Interviewer: The target is a DUF3006 domain-containing protein: MTEEVRCWLVERDFYDEDLVTLVYATPDGSRHVTQQRSTALLMKESVTAAIDVERDRLTAVTEDERERYAREAKRMASSHDPDDDV

The starting nanobody is: QLQLVESGGGLVQAGGSLRLSCTASGFTAAMGWFRQGPGKEREFVASIDLLPGDTYYADSVKGRFTISRDNAKNTLYLQMNSLKSEDTAVYYCAAVKRYIDSGLTKEEGYDYWGKGTRVTVSS

The two are predicted to dock like this:
């Protein structure tokens, strides 16, 4: 069972100059996935506004972040097509 | 702990120019300038992120101010041209290592702050 869910970029976390963590969340802010990429690669490779993620790869968002992620995901969806570079 | 040190403030005639600098003691993912004028709340001026390298400006400074950064020197710049008396303020450098797009224009999106540098524009 591999139903996919559309997730929108809500956050970029830098762990020094080498590594970027991208956080994509569902529009209601309830679930997320985190991707790690090198900073050097992302300076040459596009980040899209959204990605499609298998449901069982998603993790619950903490209560502290749920409202913030929901707001940012909805803002991203209202201002971009899913495959827009951001 | 990340430290930010501003410089370049001073007294300038209206229509003149100044360049502000802010040196960071370590890595930053985004940096910005805020200012607080006499009797006013601190307001956003400009910001720049590392990835993708986009710049953001308050409407009141678009076309007159230019933000840039030198990543090799960990230094943020604000070139201020066509200065007006309403640009008189203490200018603060701000930085963050984790951000969302909408947070880069708001002071709540920044975790590290300099002590500020004063700019006075005389008419």
């Amino acid at each position: 069972m591999t139903e996919e869910v559309r997730c929108w970029l809500v956050e970029r976390d830098f762990y020094d100059e080498d590594l970027v963590t991208l956080v994509y969340a569902t529009p209601d802010g309830s679930r997320h996935v985190t991707q790690q990429r090198s900073t050097a690669l992302l300076m040459k490779e596009s980040v899209t506004a959204a990605i499609d993620v298998e449901r069982d790869r998603l993790t619950a968002v903490t209560e502290d972040e749920r409202e913030r992620y929901a707001r940012e995901a909805k803002r991203m969806a209202s201002s971009h097509d899913p495959d827009d570079d951001v | 702990q990340l430290q930010l040190v501003e410089s370049g403030g001073g007294l300038v005639q209206a229509g003149g120019s100044l360049r502000l600098s802010c040196t960071a003691s370590g890595f930053t993912a985004a940096m910005g300038w805020f200012r607080q004028g006499p009797g006013k709340e601190r307001e956003f001026v400009a910001s720049i992120d590392l990835l993708p390298g986009d710049t953001y400006y308050a409407d009141s400074v678009k076309g007159r101010f230019t933000i840039s950064r030198d990543n090799a020197k960990n230094t943020l710049y604000l070139q201020m041209n066509s200065l007006k008396s309403e640009d008189t303020a203490v200018y603060y450098c701000a930085a963050v290592k984790r951000y969302i797009d909408s947070g880069l224009t708001k002071e709540e999106g920044y975790d590290y702050w300099g002590k500020g540098t004063r700019v006075t524009v005389s008419s």

Where do they meet?

Designer: At a target strand running from Val10 to Asp16, and at helices bearing Thr39, Leu42, Glu72 and Arg75. Binder Lys97 and Tyr99 form backbone hydrogen bonds with that strand, while several binder side chains gather around target Phe14. Numbering is sequential along each chain, without an antibody scheme. All structures and outcomes here are computed predictions, untested by experiment.

Interviewer: Up, down or flat: how does the binder candidate p.Phe27Leu + p.Ala29Gly affect binding?

Designer: Sharply down, in the prediction. Binder Phe27 rests against target Phe14, Asp16 and Glu17, and Ala29 touches the same Phe14. Both mutations remove packing surface, which may be why no reliable pose emerges.

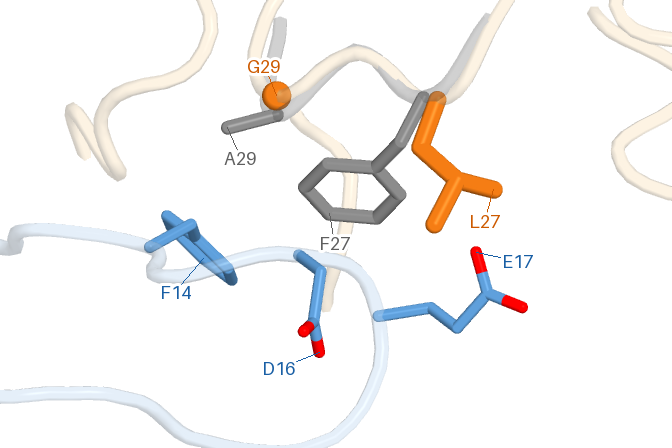
The p.Phe27Leu + p.Ala29Gly candidate is laid onto the earlier pose, with old side chains gray, new ones orange, and target Phe14, Asp16 and Glu17 blue. In every panel, a dashed line is a polar contact in that particular model; only those that persist from model to model count as bonds in the text.

Interviewer: Does binding drop with p.Arg98Gly?

Designer: Yes, predicted binding drops steeply. Binder Arg98 forms salt bridges with target Glu11 and Glu65 and touches Asp13. Glycine offers that acidic patch no charge and loosens the backbone, plausibly explaining the uncertain placement.

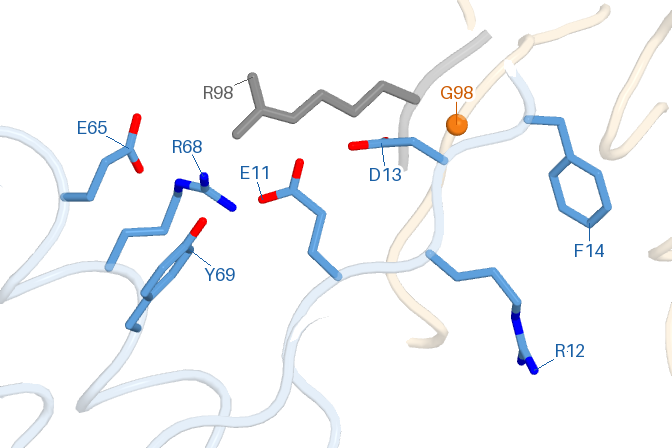
Here p.Arg98Gly appears with target Glu11, Asp13 and Glu65.

Interviewer: What affinity change is expected for p.Tyr99Leu?

Designer: None to speak of. Leucine keeps the backbone bond and packing with target Arg12 but loses Phe14. The pose shifts: binder Phe27, for example, trades target Asp16 and Glu17 for Thr39. Gains may offset losses, and the start remains the working design.

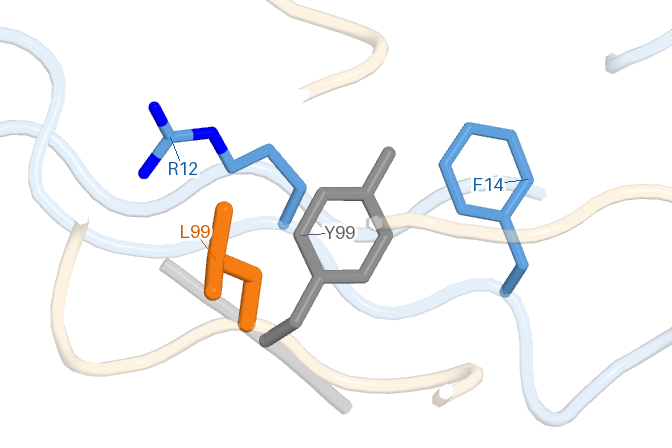
Target Arg12 and Phe14 accompany p.Tyr99Leu.

Interviewer: Could p.Leu51Tyr + p.Asp101Gly give a tighter hold?

Designer: No, a much looser predicted hold, with no dependable pose. Binder Leu51 lies against target Phe14, Leu42 and Met43, while Asp101 forms a salt bridge with target Arg12. Glycine cannot make that bridge, though either mutation could be responsible.

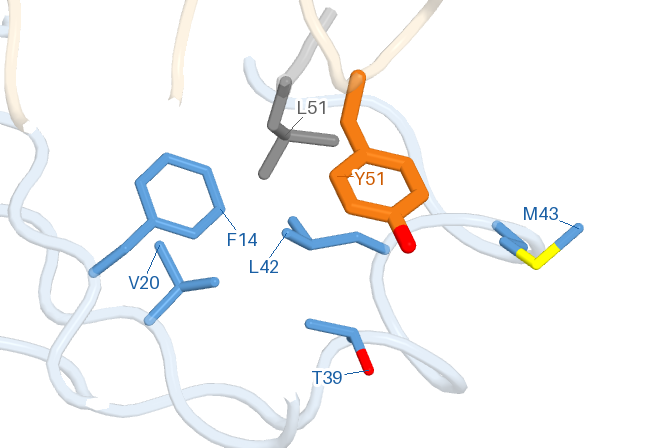
The p.Leu51Tyr mutation is shown with target Phe14, Leu42 and Met43.

Interviewer: Up, down or flat for p.Tyr99Asp?

Designer: Far down, as modelled, and the placement is unclear. Binder Tyr99 covers target Arg12 and Phe14. Since leucine is tolerated, the likely trouble is putting a short, charged group where nonpolar packing is needed.

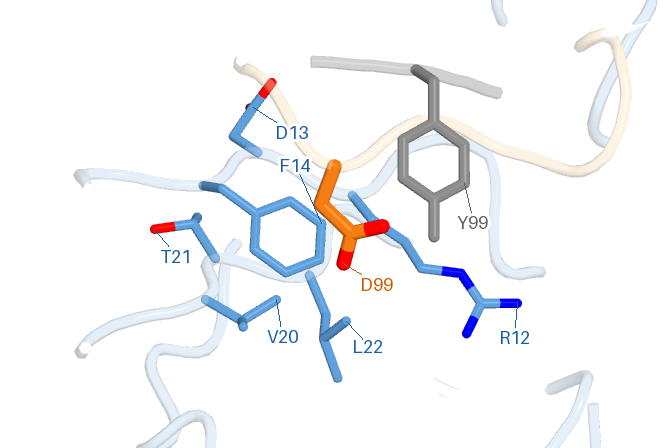
The p.Tyr99Asp candidate is overlaid on the earlier pose beside target Arg12, Asp13 and Phe14.

Interviewer: Judge p.Leu51Phe + p.Tyr99Trp: does binding drop?

Designer: Yes, computed binding falls heavily. Both original binder residues touch target Phe14, and enlarging them together may crowd it. Without a trustworthy pose, that remains a guess.

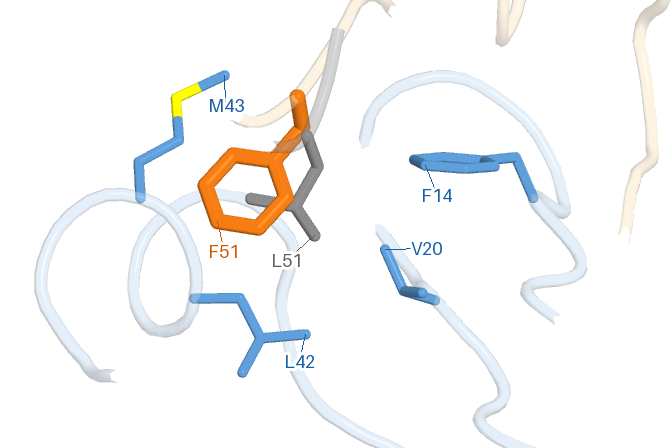
An overlay on the earlier pose shows p.Leu51Phe with target Phe14, Leu42 and Met43.

Interviewer: What is the expected affinity change for p.Ala29Met + p.Arg98Lys?

Designer: A large decrease, leaving the pose unresolved. Methionine may overfill alanine's space beside target Phe14. Lysine keeps the positive charge but may not reproduce arginine's bridges to target Glu11 and Glu65. The effects cannot be separated.

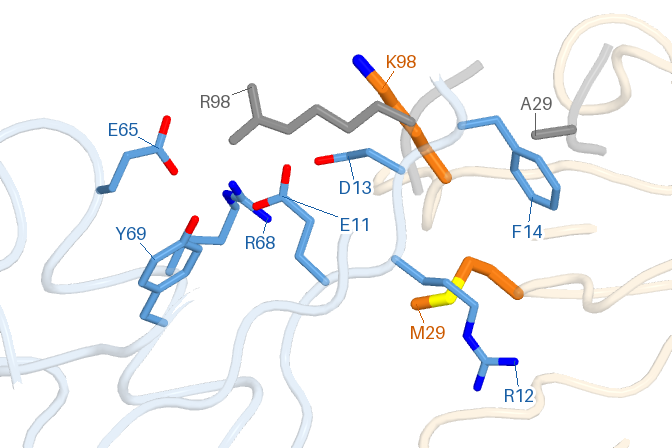
Target Glu11, Phe14 and Glu65 are drawn with p.Ala29Met + p.Arg98Lys.

Interviewer: Could p.Leu50Trp tighten the hold?

Designer: No, the modelled hold is looser. Binder Leu50 sits against target Phe14 and Met43, whereas tryptophan yields no convincing pose. Its double ring may be too bulky there.

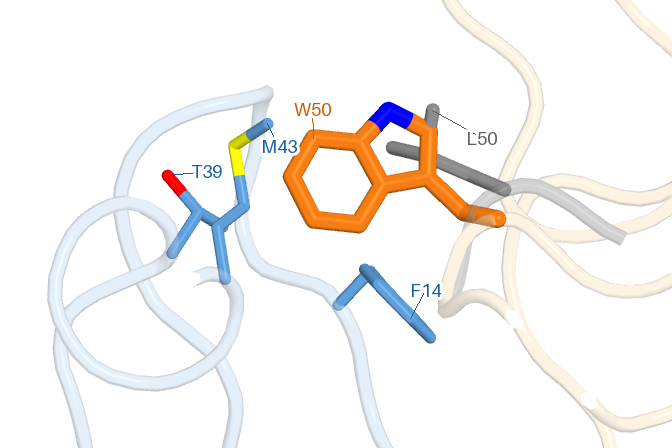
This view shows p.Leu50Trp with target Phe14, Thr39 and Met43.

Interviewer: Is binding up, down or flat with p.Ser102Gly?

Designer: Predicted to go well down. Binder Ser102 hydrogen-bonds to target Glu72 and leans on Arg75. With glycine the placement becomes doubtful, suggesting that serine secures the loop against this helix or limits its flexibility.

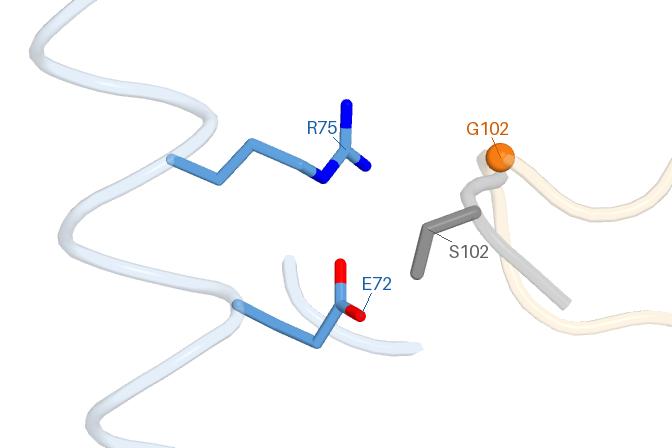
Target Glu72 and Arg75 appear beside p.Ser102Gly.

Interviewer: Does p.Leu51Asp + p.Asp101Gln make binding drop?

Designer: Yes, the predicted drop is large, with no settled pose. One mutation brings charge to the nonpolar patch of target Phe14, Leu42 and Met43. The other removes the charge paired with target Arg12. Either could be costly.

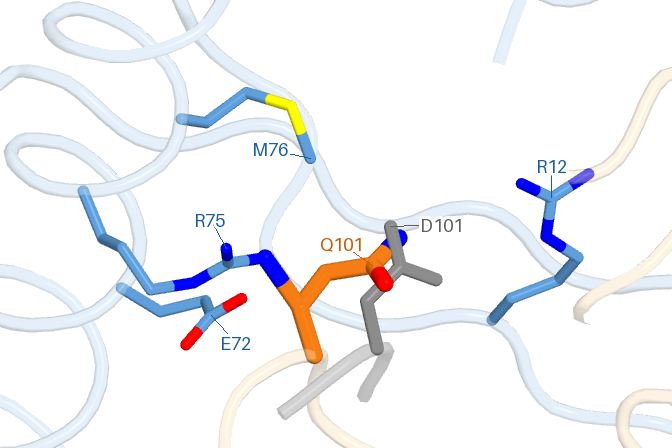
Here p.Asp101Gln is drawn with target Arg12, Glu72 and Arg75.

Interviewer: How is affinity expected to change with p.Leu50Val + p.Tyr99Phe?

Designer: It decreases greatly. Valine may fall short of leucine's contacts with target Phe14 and Met43, while phenylalanine keeps tyrosine's ring without its hydroxyl. No reliable structure shows which matters.

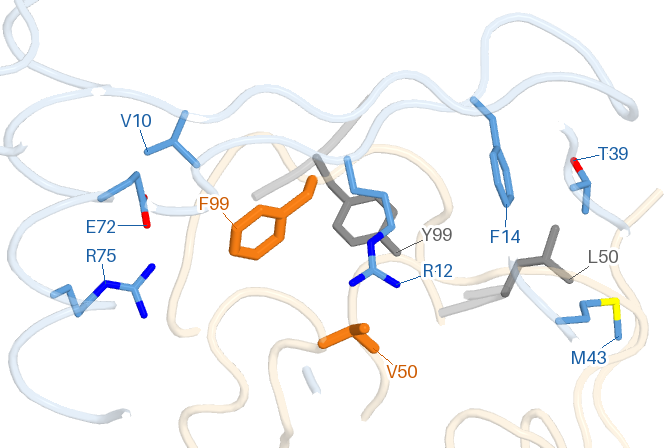
Target Arg12, Phe14 and Met43 accompany p.Leu50Val + p.Tyr99Phe.

Interviewer: Might p.Ala29Ile + p.Leu50Tyr grip more tightly?

Designer: No, the computed grip is far looser and the pose uncertain. Binder Ala29 and Leu50 both already touch target Phe14, so added bulk at either, or tyrosine's polar tip, may fit poorly.

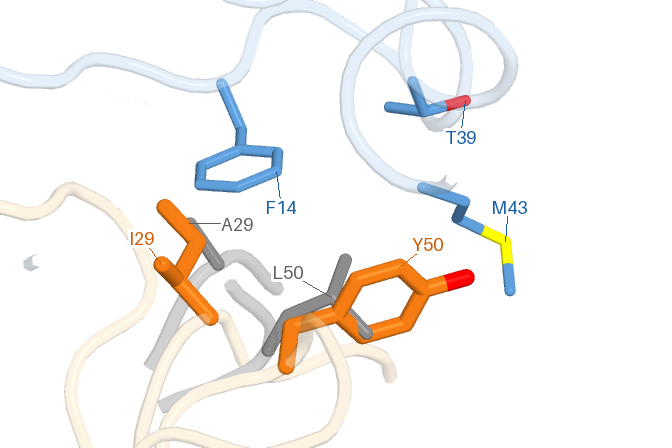
The p.Ala29Ile + p.Leu50Tyr pair appears with target Phe14, Thr39 and Met43.

Interviewer: Up, down or flat for p.Arg98Gly + p.Tyr99Phe?

Designer: Steeply down in the prediction, without a clear pose. Glycine again cannot bridge to target Glu11 and Glu65. That mutation is damaging alone, so this says little about the phenylalanine.

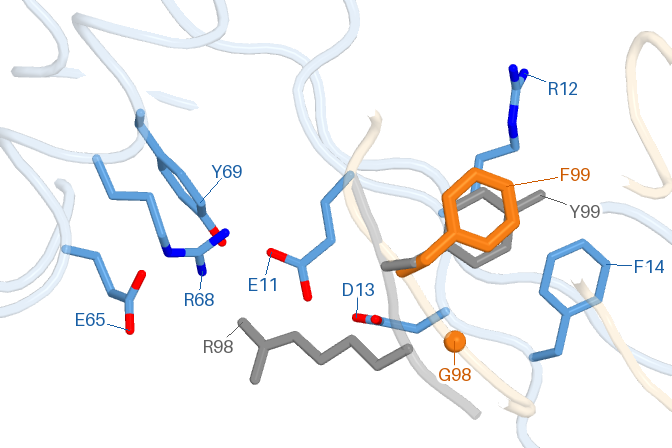
Target Glu11, Arg12, Phe14 and Glu65 are shown with p.Arg98Gly + p.Tyr99Phe.

Interviewer: Judge p.Leu50Phe + p.Val96Thr: does binding drop?

Designer: No, predicted binding climbs greatly, and this becomes the working design. Binder Phe50 keeps target Phe14 and exchanges Met43 for Thr39, perhaps benefiting from ring against ring. Binder position 96 has no lasting target contact before or after, but could influence loop shape, so neither mutation earns sole credit.

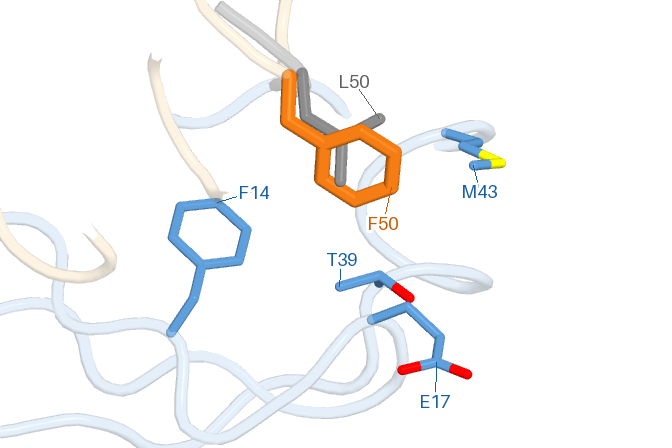
This close-up shows p.Leu50Phe with target Phe14, Thr39 and Met43.

Interviewer: What affinity change is expected on adding p.Leu51Tyr + p.Gly103Leu?

Designer: An increase, and both carry forward. Binder Tyr51 retains target Phe14, Thr39 and Leu42 but gives up Met43. Leu103 grazes target Arg68, where glycine had no steady contact. Binder Ile100 gains target Tyr69, yet binder Phe50 loses its packing and Ser102 a backbone bond to target Glu72. These mixed changes do not readily explain the gain. The earlier loss with Tyr51 may reflect its partner mutation or the different background.

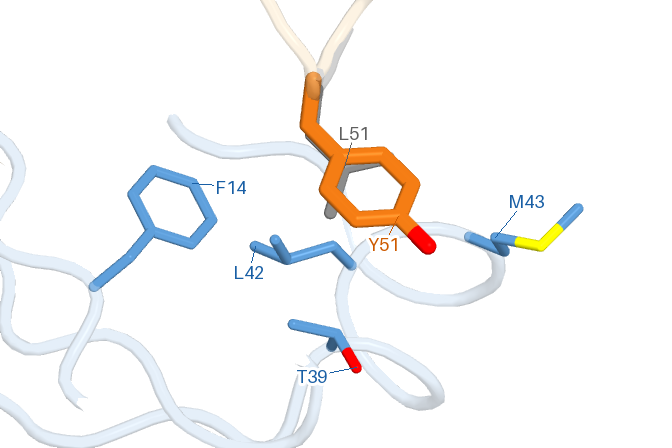
Target Phe14, Thr39, Leu42 and Met43 appear with p.Leu51Tyr.

Interviewer: Could p.Phe27Val + p.Arg98His strengthen the hold?

Designer: No, it is predicted to loosen greatly, with no dependable placement. Valine lacks the ring that meets target Phe14, Asp16 and Glu17. Histidine, shorter and mostly neutral, probably replaces arginine poorly opposite target Glu11. Either may contribute.

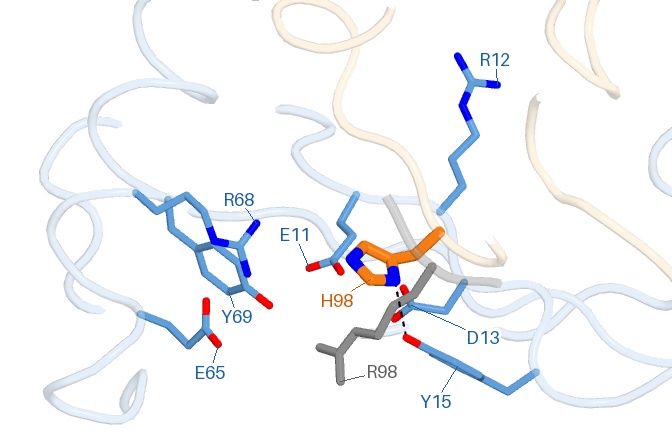
The p.Arg98His mutation is drawn with target Glu11, Asp13 and Arg68.

Interviewer: Up, down or flat for p.Tyr99Phe alone?

Designer: Up, as modelled, so it joins the working design. Binder Phe99 preserves the backbone bond to target Arg12 and the packing with Arg12 and Phe14. Binder Phe50 regains target Phe14, and binder Arg98 no longer sits near the like charge of target Arg68. The ring seems sufficient here without its hydroxyl, something the earlier paired candidates cannot reveal.

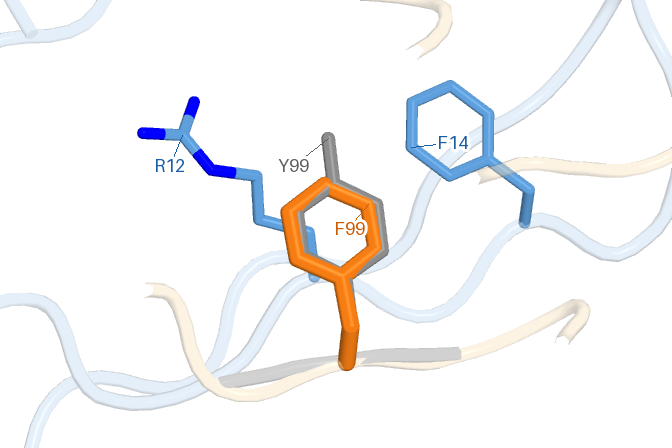
Here p.Tyr99Phe is shown with target Arg12 and Phe14.

Interviewer: Does binding drop with p.Ala29Ser?

Designer: Yes, computed binding drops sharply and the pose becomes unreliable. Binder Ala29 touches target Phe14, and serine adds a hydroxyl that may be costly to bury against that ring.

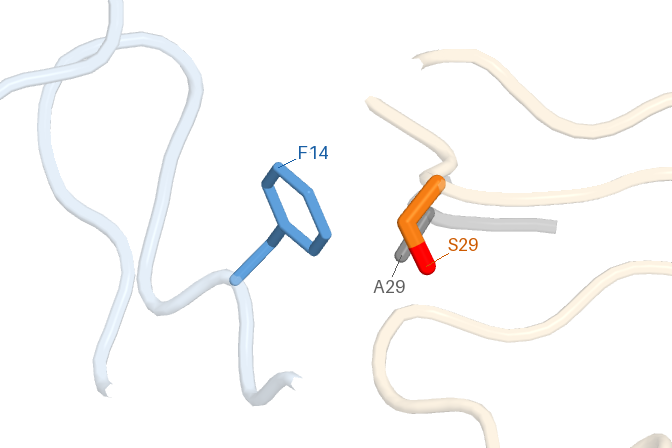
Target Phe14 is drawn beside p.Ala29Ser.

Interviewer: What is the expected affinity change for p.Phe99Ile + p.Asp101Pro?

Designer: A large decrease. Binder Ile99 keeps the backbone bond to target Arg12 and still touches Phe14, but stops packing against Arg12. Pro101 only brushes target Val10 and Glu72, losing aspartate's salt bridge to Arg12. Weaker engagement of that arginine is a plausible cause, although contacts also change elsewhere, with binder Phe50 leaving target Phe14.

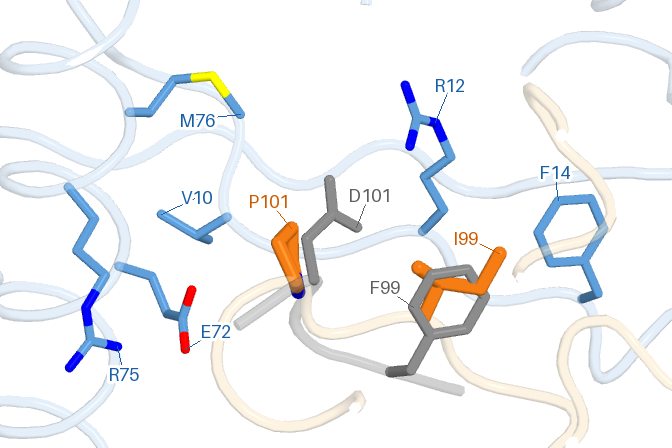
Target Val10, Arg12, Phe14 and Glu72 accompany p.Phe99Ile + p.Asp101Pro.

Interviewer: Which candidate ranks best overall?

Designer: The one carrying p.Leu50Phe + p.Leu51Tyr + p.Val96Thr + p.Tyr99Phe + p.Gly103Leu, predicted to bind far better than the start, with a confidently modelled interface: QLQLVESGGGLVQAGGSLRLSCTASGFTAAMGWFRQGPGKEREFVASIDFYPGDTYYADSVKGRFTISRDNAKNTLYLQMNSLKSEDTAVYYCAATKRFIDSLLTKEEGYDYWGKGTRVTVSS

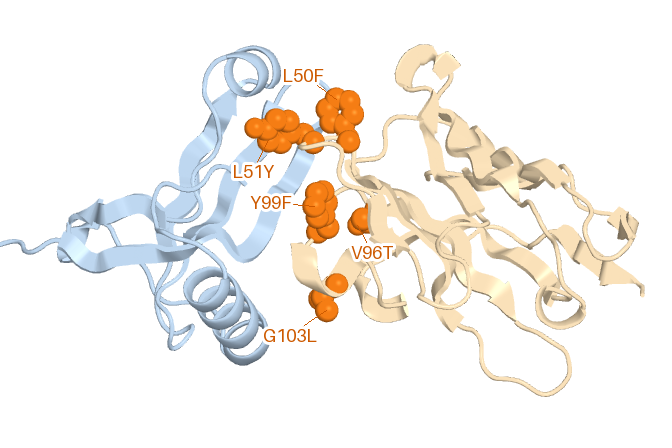
The whole final complex shows the target in pale blue and the binder in pale orange, with side chains that differ from the start as orange spheres.

Interviewer: What does this target want from a binder?

Designer: The predictions favor nonpolar packing around target Phe14, supplied by binder rings at 27, 50, 51 and 99 and a small alanine at 29. Binder residues 97 and 99 pair their backbones with the target strand. Beside them, the favored charges are binder Arg98 opposite target Glu11 and binder Asp101 opposite target Arg12, while binder Ile100 and Ser102 supply packing and a hydrogen bond to the helix bearing target Glu72.

The predictions disfavor glycine at binder 98 or 102, serine at 29, aspartate at 99 and tryptophan at 50. Replacing binder Phe27 or Asp101 also looks risky, though that evidence comes only from paired mutations.